# Editing an antibody Fv against bacterial dUTP diphosphatase

The starting design is an antibody Fv that sits on a patch made mostly of loops on a bacterial dUTP diphosphatase.

Target: MTQELSVQFQRLPSNPDLPLPARATPQAAGYDIRSAIEVVQNPGEIRLISTGLIMELPEGMECQVRPRSGLALKYGITLPNSPGTIDPDYRGEVKIIIQNLGSEQVTLIRGERVAQLVFSLLKAPKFRGERT

Starting design: VH: EVQLVESGGGLVQPGRSLKLSCLASGSTSGIYLMKWIRQAPGKGLEWVASIWPEDDETYYADTVKGRFTISRDNARNTLYLQMTSLRSEDTALYYCAAYADYEIGELREFWGPGTVVTVSS VL: EIVLTQSPTTMAASPGEKVTLNCLASSSVSVITWYQQKSGASPKLWIYGTSNLASGVPNRFSGSGSGTSYSLAISSMEAEDVATYYCLHIKSPSSRTFGAGTKLELK

A model of the two together, with the target as the first chain:
């Protein structure tokens, strides 16, 4: 039997209990992912946020890590590498790069939704270089 | 579904040892965390120890660290709690519990009925 | 190190009443889990991630809170809701703290 498009998550010890990524509404494109840690972030700082999840994408699928508008509006938090790309062969912990563009120190709480994941099917074109 | 059944509880004197077992059956492939929780008579819940089946990483409450060892036998689907240097304050109903994720991604938690440990002279 | 103080210790409610059980943390926490334990039975996961109902939990239950103050609410008390409710905080893989529980009784 052929393709069943499913995404598997493995939990790390930092995340035994948080809800897995879920859409806020049935028609939302993004699945909210949560921080497994508490972070105090000064203005201008770039931090790497552990999610406590390893994600296993099926072959031919990518995942993009995109900002949440609520986090940007409330705290001035951005994802400086947005959209981040998670390749189907990545087997490490999903980590979210964040930067505080606001003027005040921000505390991000363990369990807070810090990004959204958007899943897409890849096309792998062949590139042709000619010498002849 | 997962079913958990504890055994090995009993009456023991202070300073002695006891080994608890917890047999898991049913859909056990989704279990990612197993743990022991205890409840002293008429009291609330207290976490004792946890183990992660993937790599057998273990974690302990400060009240039992150095005296208790959590382990498992994957081939037998059995979780253990080796208790040594038992004290009267270890008297409790000991529950085995497990967190599981399945393909649908919903967090599930299963508990056994518990086994009673009484530490008394 | 984090102490969870549940109040009231005991509460009684008539069928149909709104019930609110409180969990106060000694310092700011991010996520609270709730368990239900009926007399003579094992605890059940009831609410996780502060506000997500576990499988099979009736929609009359809700969880909320932030900072140091968290609550479990029942919009309309039913007889089957008689139980002791515990809150739990997981700070790290080695640090997990239960509250002392609130016993909910039928008036």
């Amino acid at each position: 039997m052929t393709q069943e498009l499913s995404v598997q998550f493995q939990r790390l010890p930092s995340n035994p209990d948080l809800p897995l990524p879920a859409r806020a509404t049935p028609q939302a494109a993004g699945y909210d992912i949560r921080s497994a840690i508490e972070v105090v972030q000064n203005p201008g700082e770039i931090r790497l946020i552990s999610t406590g999840l390893i994600m296993e994408l099926p072959e031919g699928m990518e995942c993009q890590v995109r900002p949440r508008s609520g986090l940007a509006l409330k705290y001035g938090i951005t994802l400086p590498n947005s959209p981040g790309t998670i390749d189907p062969d990545y087997r490490g912990e999903v980590k979210i790069i964040i930067q505080n563009l606001g003027s005040e120190q921000v505390t991000l709480i363990r369990g807070e939704r810090v990004a959204q994941l958007v899943f897409s099917l890849l096309k792998a074109p062949k590139f042709r270089g000619e010498r002849t | 579904e997962v079913q958990l059944v504890e055994s090995g509880g009993g009456l023991v004197q202070p300073g002695r040892s006891l080994k608890l077992s917890c047999l898991a059956s049913g859909s056990t492939s989704g279990i990612y965390l197993m743990k022991w929780i205890r409840q002293a008579p008429g009291k609330g819940l207290e976490w004792v120890a946890s183990i992660w089946p993937e790599d057998d990483e273990t974690y302990y409450a400060d009240t039992v660290k150095g005296r208790f060892t959590i382990s498992r036998d994957n081939a037998r689907n059995t979780l253990y709690l080796q208790m040594t240097s038992l004290r009267s304050e270890d008297t409790a109903l000991y529950y085995c519990a497990a967190y599981a994720d399945y393909e649908i991604g919903e967090l599930r938690e299963f508990w056994g009925p518990g086994t009673v440990v009484t530490v008394s002279s | 190190e984090i102490v969870l103080t549940q109040s009231p210790t005991t509460m009684a409610a008539s069928p149909g009443e709104k019930v609110t059980l409180n969990c106060l943390a000694s310092s700011s926490v991010s996520v609270i889990t709730w368990y239900q334990q009926k007399s003579g039975a094992s605890p059940k996961l009831w609410i996780y991630g502060t506000s997500n109902l576990a499988s099979g939990v009736p929609n009359r239950f809700s969880g909320s809170g932030s900072g140091t103050s968290y609550s479990l609410a029942i919009s309309s008390m039913e007889a089957e809701d008689v139980a002791t409710y515990y809150c739990l905080h997981i700070k790290s893989p080695s640090s997990r703290t239960f509250g002392a529980g609130t016993k909910l009784e039928l008036k």

Numbering is sequential along each chain, and residues without a VH or VL tag belong to the target. All structures and binding effects here are computed, not measured.

VH gathers around the target stretch from R11 to D17. VH Y32 lies against R11 and P16, hydrogen bonding to R11 and the P16 backbone, while VH W52 spans R11, L12, P13 and P16. VH Y59 meets P13, VH Y99 meets P16, VH L107 meets D17, and VH D101 forms a salt bridge with R11.

VL S30 rests on I109 and hydrogen bonds to the R110 backbone. VL V31 touches L18 and G111, VL Y48 touches P19, VL I90 touches P16 and D17, and VL P93 touches P13 and S14.

1. What is the call on VH W52F/VL S30N: keep, cut or indifferent? Cut; predicted binding worsens. The edits shrink the CDR-H2 ring that spans R11 to P16 and enlarge the CDR-L1 serine that bonds to the R110 backbone. The variant has no reliable placement, and this trial cannot divide the blame.

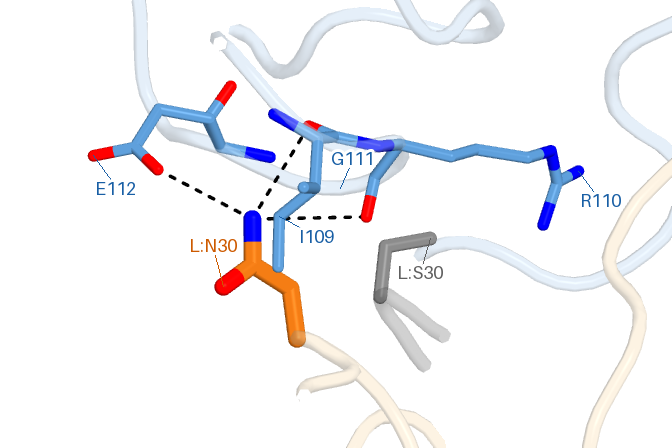
VL S30N beside I109, R110, G111 and E112, with the old side chain gray, the new one orange and target residues blue. Each close-up shows one of several predicted models, with close polar atoms joined by dashes; only those that persist from model to model count as bonds in the text.

2. Would ordering VH Y32W give a better binder than the working design? No, a worse one is predicted. This CDR-H1 tyrosine both packs and hydrogen bonds at R11 and P16. The new contacts are uncertain, but tryptophan is bulkier and lacks the hydroxyl, so it probably cannot do both jobs.

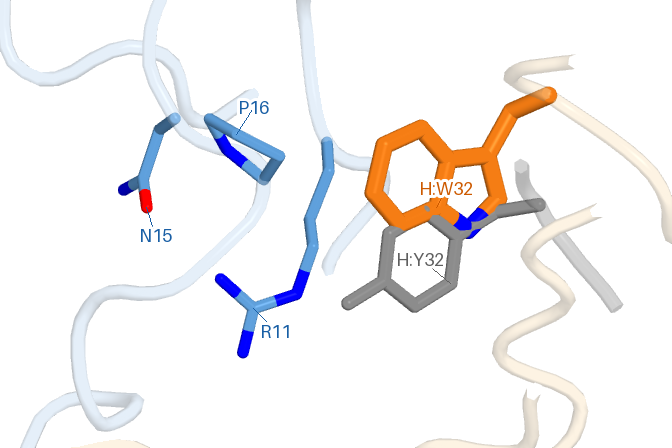
VH Y32W beside R11, N15 and P16.

3. Does VH Y32E/E54Q hurt or help binding? It hurts, by prediction. Glutamate might seem a natural partner for R11, but it gives up the ring that covers R11 and P16. VH E54 only grazes Q10, so the lost tyrosine is the likelier cause, though no dependable structure confirms this.

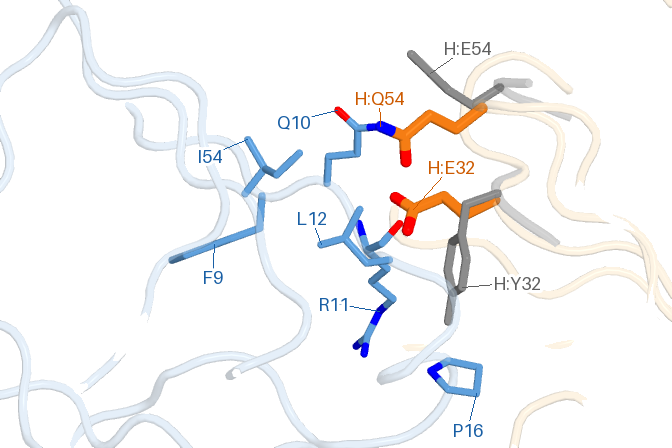
VH Y32E/E54Q laid onto the earlier design's pose, near Q10, R11 and P16.

4. Would VL S30N alone make a stronger or a weaker candidate? Weaker, the prediction suggests. Serine fits against I109 and reaches the R110 backbone, whereas the asparagine variant cannot be placed with confidence. Its longer polar side chain may fit this loop poorly. Since this edit costs something alone, the effect of VH W52F in trial 1 remains open.

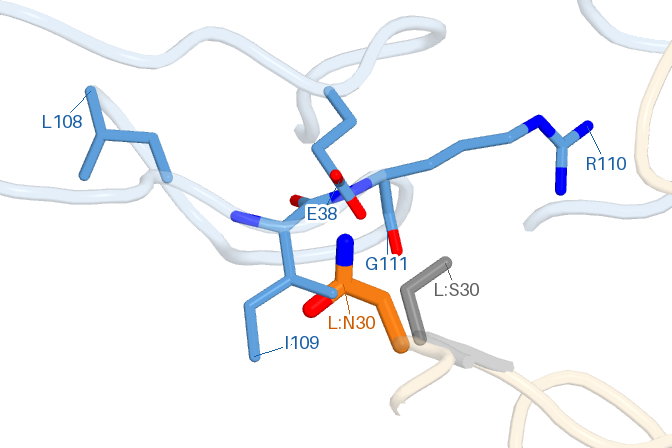
VL S30N laid onto the earlier design's pose, near I109, R110 and G111.

5. Does VH L107H make the binder less effective? Yes, it is expected to bind less well. The CDR-H3 leucine leans on D17, and a flat, more polar imidazole may not reproduce that fit. Where the histidine would sit is unresolved.

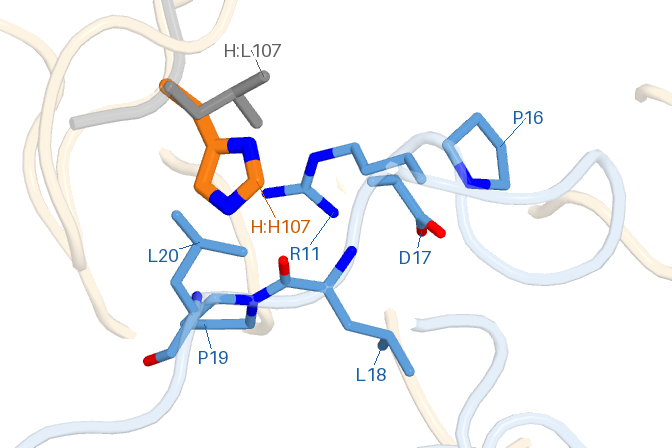
VH L107H laid onto the earlier design's pose, near P16, D17, L18 and P19.

6. What is the binding outcome of VH Y99F? Predicted binding improves, and the edit enters the working design. The CDR-H3 tyrosine rests on P16, while phenylalanine only brushes it, so the contacts do not explain the gain. One possibility is that the hydroxyl is costly to bury here.

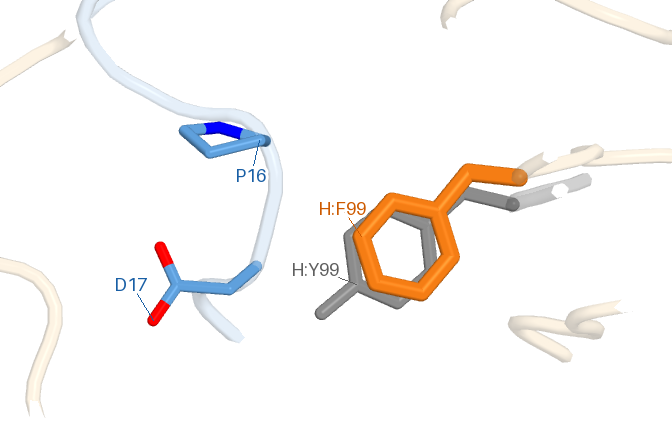
VH Y99F beside P16 and D17.

7. Keep, cut or indifferent for VL S30V/V31I? Keep; computed binding improves, and both edits join the working design. VL V30 gives up serine's hydrogen bond to the R110 backbone, but keeps contact with I109 and G111 and adds E112. VL I31 stays on L18 and leaves G111. Nonpolar packing seems to repay the lost bond, although neither edit can claim the gain alone.

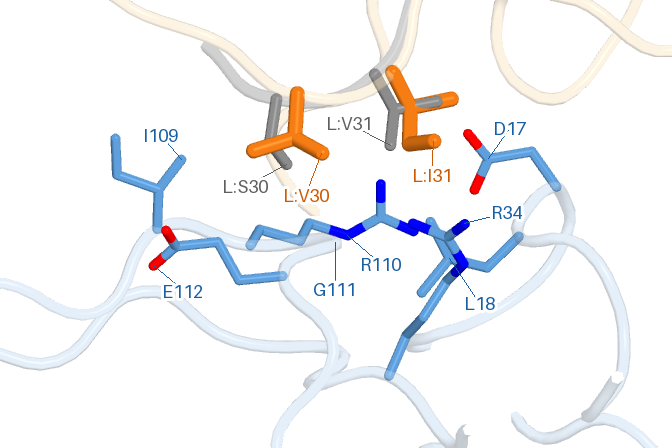
VL S30V/V31I beside L18, I109, R110, G111 and E112.

8. Would ordering VH Y32F give a better binder? No, a far worse one is predicted. In the working design, the tyrosine covers R11 and P16 and hydrogen bonds to the P16 backbone. Removing only its hydroxyl leaves no trustworthy pose, which suggests that this bond is an anchor. The same substitution that helps in trial 6 is costly where the hydroxyl has a partner.

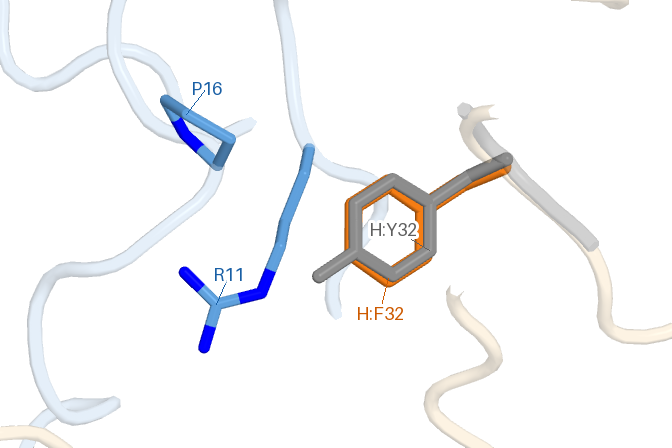
VH Y32F beside R11 and P16.

9. Does VH W52F/VL V30N help or hurt? It hurts predicted binding badly, and the binder's position becomes uncertain. Phenylalanine offers less surface to R11, L12, P13 and P16, while asparagine puts an amide where valine meets I109, G111 and E112. Trial 4 casts suspicion on the asparagine, but both edits may contribute.

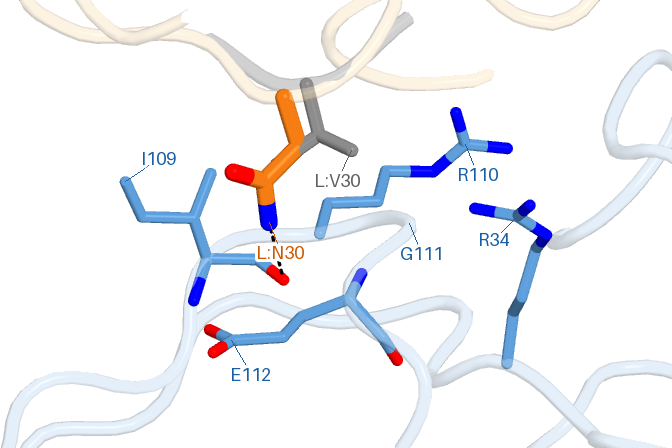
VL V30N beside R34 and the loop from I109 to E112.

10. Would VH Y59R be a stronger or a weaker candidate? Far weaker, as modelled. The CDR-H2 tyrosine lies on P13, and aromatic faces generally pair well with proline rings. A flexible, charged arginine probably loses that fit, though its own contacts cannot be established.

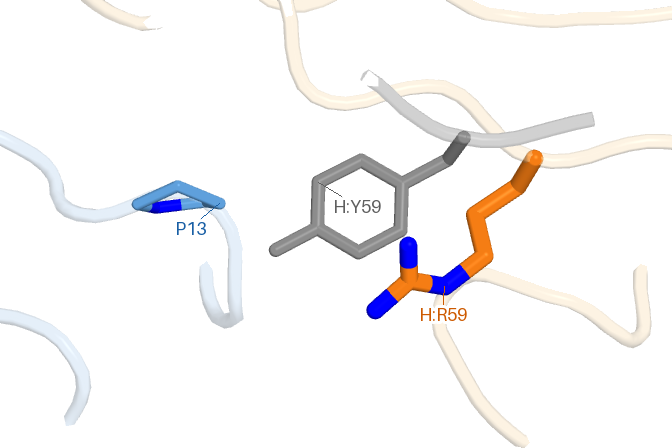
VH Y59R beside P13.

11. Does VH Y59K/VL I31D render the binder less effective? Yes, far less effective in the prediction, with no convincing pose. Lysine removes the ring from P13, and aspartate brings a charge to hydrophobic L18, close to acidic D17. Either mismatch could account for the loss.

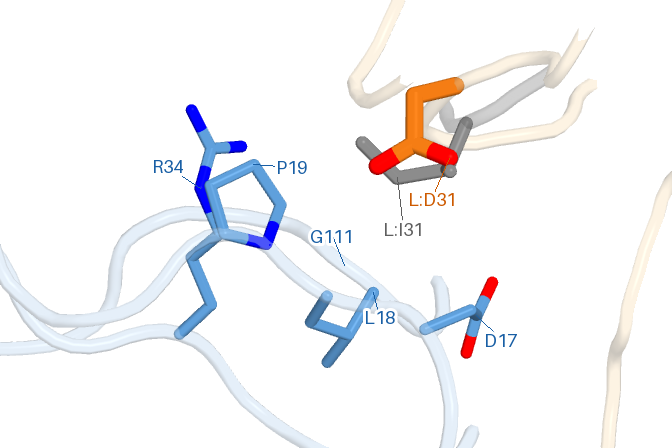
VL I31D laid onto the earlier design's pose, near D17, L18 and R34.

12. How does binding fare with VH L33S/Y59W? Computed binding improves, and the working design takes both edits. VH W59 keeps the P13 contact with a larger ring. In CDR-H1, VH L33 only skims P16, and the serine makes no lasting contact. Elsewhere, VH L107 regains its packing on D17, while VL I90 loses its packing on P16 and VL P93 eases away from P13 and S14. Broader coverage of P13 is a plausible cause, but the serine or the overall shift may matter too.

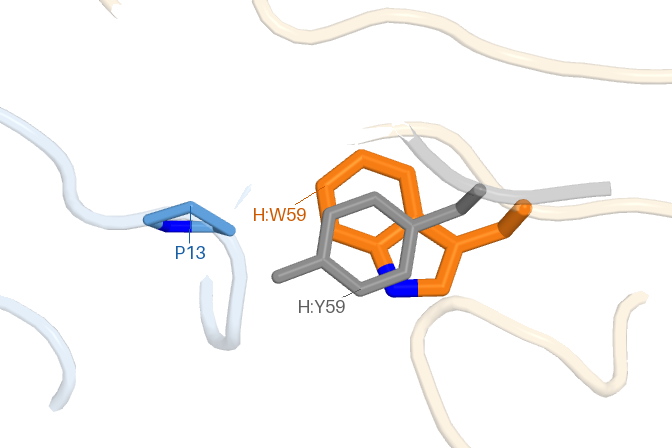
VH Y59W beside P13.

13. What is the call on VL I90K/K91Y: keep, cut or indifferent? Cut; predicted binding worsens sharply. In CDR-L3, VL I90 rests on D17 and bonds through its own backbone to R110, while VL K91 scarcely reaches E38 and R110. The new lysine could pair with D17, but may disturb the packing and repel R110. With no firm pose, the tyrosine's share is unknown.

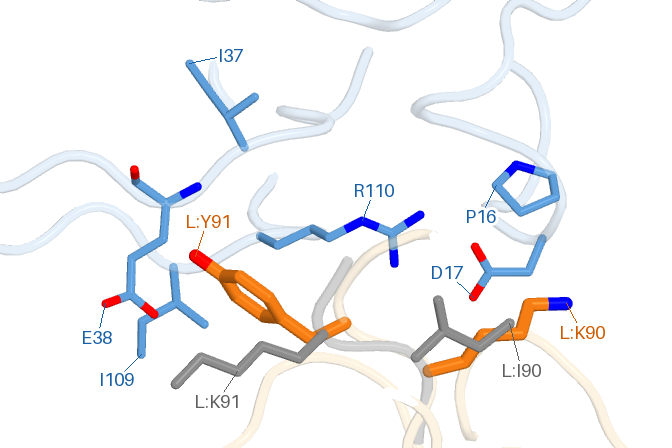
VL I90K/K91Y laid onto the earlier design's pose, near D17, E38 and R110.

14. Would ordering VH Y32W/VL P93L improve on the working design? No, a far worse binder is expected, and its placement is unreliable. Tryptophan again removes the hydroxyl that bonds to R11 and the P16 backbone. VL P93 only grazes P13 and S14, but replacing a proline may also loosen CDR-L3.

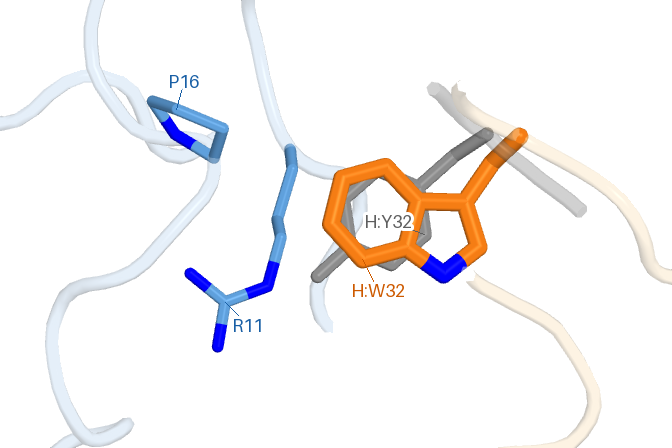
VH Y32W laid onto the earlier design's pose, near R11 and P16.

15. Does VH E54D/VL V30S hurt or help? It hurts modelled binding. Neither acid at VH 54 holds a steady target contact. The restored serine hydrogen bonds to the backbones of R110 and E112, but loses valine's packing on E112, and VH W52 also loses its packing on R11. Together with trial 7, this suggests that packing matters more than hydrogen bonding at VL 30, though neither trial isolates that position.

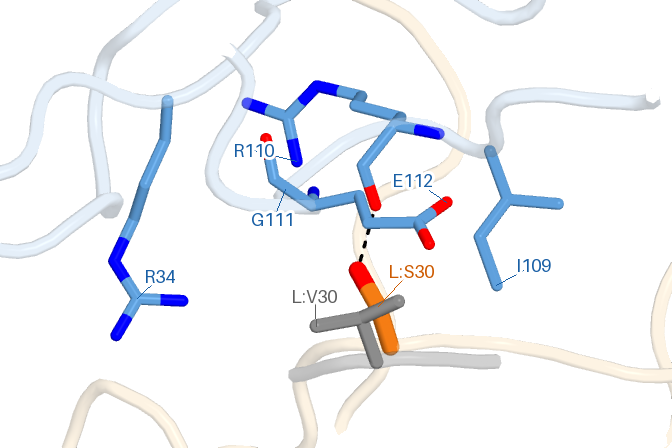
VL V30S beside R34 and the loop from I109 to E112.

16. Would VH E57T/G105L make a stronger or a weaker candidate? Weaker, it seems from the prediction. VH E57 in CDR-H2 brushes P13, and VH G105 in CDR-H3 brushes L20. Neither replacement keeps a stable contact, although VL P93 settles onto S14. These small changes do not clearly explain the loss; the loop may need glycine's flexibility.

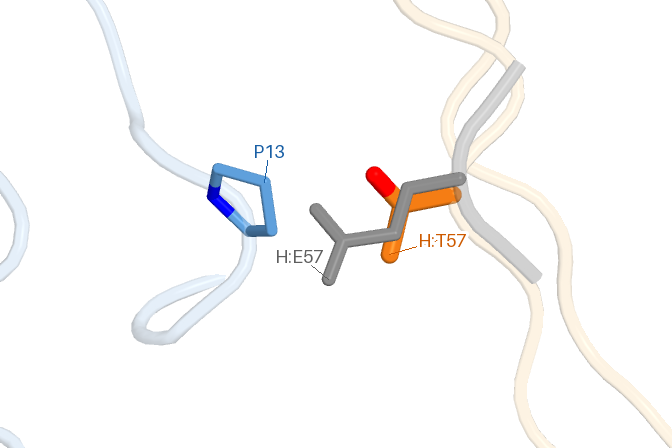
VH E57T beside P13.

17. Does VH L107S/VL I90R make the binder less effective? Yes, predicted binding is much poorer, and no pose is secure. Both original side chains press on D17. Serine is probably too short to replace leucine there, and arginine brings bulk and positive charge near R110. Their separate effects are unknown.

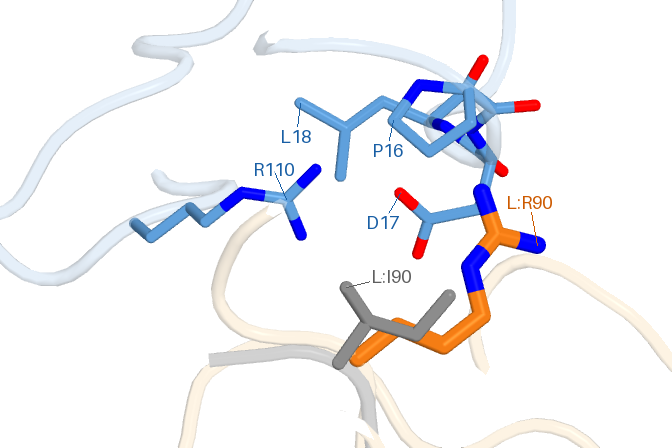
VL I90R laid onto the earlier design's pose, near P16, D17, L18 and R110.

The best design overall is the one from trial 12, carrying VH L33S/Y59W/Y99F and VL S30V/V31I. It is predicted to bind far better than the start, and its interface is modelled with confidence.

Final design: VH: EVQLVESGGGLVQPGRSLKLSCLASGSTSGIYSMKWIRQAPGKGLEWVASIWPEDDETWYADTVKGRFTISRDNARNTLYLQMTSLRSEDTALYYCAAFADYEIGELREFWGPGTVVTVSS VL: EIVLTQSPTTMAASPGEKVTLNCLASSSVVIITWYQQKSGASPKLWIYGTSNLASGVPNRFSGSGSGTSYSLAISSMEAEDVATYYCLHIKSPSSRTFGAGTKLELK

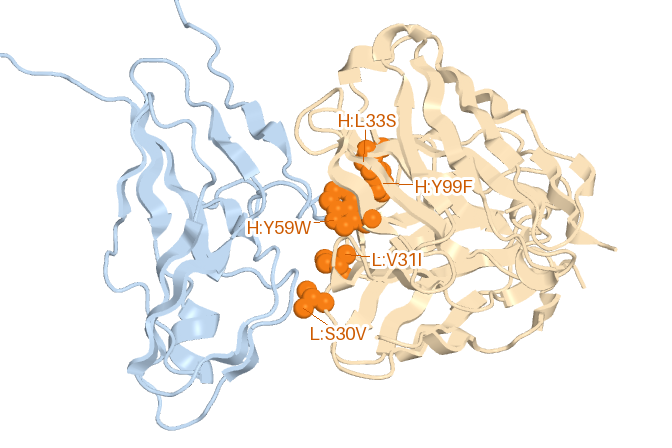
The whole final complex, with the target pale blue, the binder pale orange and the side chains that differ from the start as orange spheres.

For this target, the predictions favor aromatic rings over R11, P13 and P16. The clearest requirement is tyrosine at VH 32, whose ring packs while its hydroxyl hydrogen bonds. VH 99 does better with phenylalanine than tyrosine, and VH 59 suits an aromatic ring, with tryptophan in the best design. VH W52 is worth keeping for its broad contact, although it is never changed alone.

Around that core, the predictions favor aliphatic side chains: VH L107 and VL I90 against D17, VL I31 against L18, and VL V30 along I109, G111 and E112. They argue against replacing VH Y32, against asparagine at VL 30, and against trading these packing residues for charged or polar ones, even where an opposite charge on the target lies close by.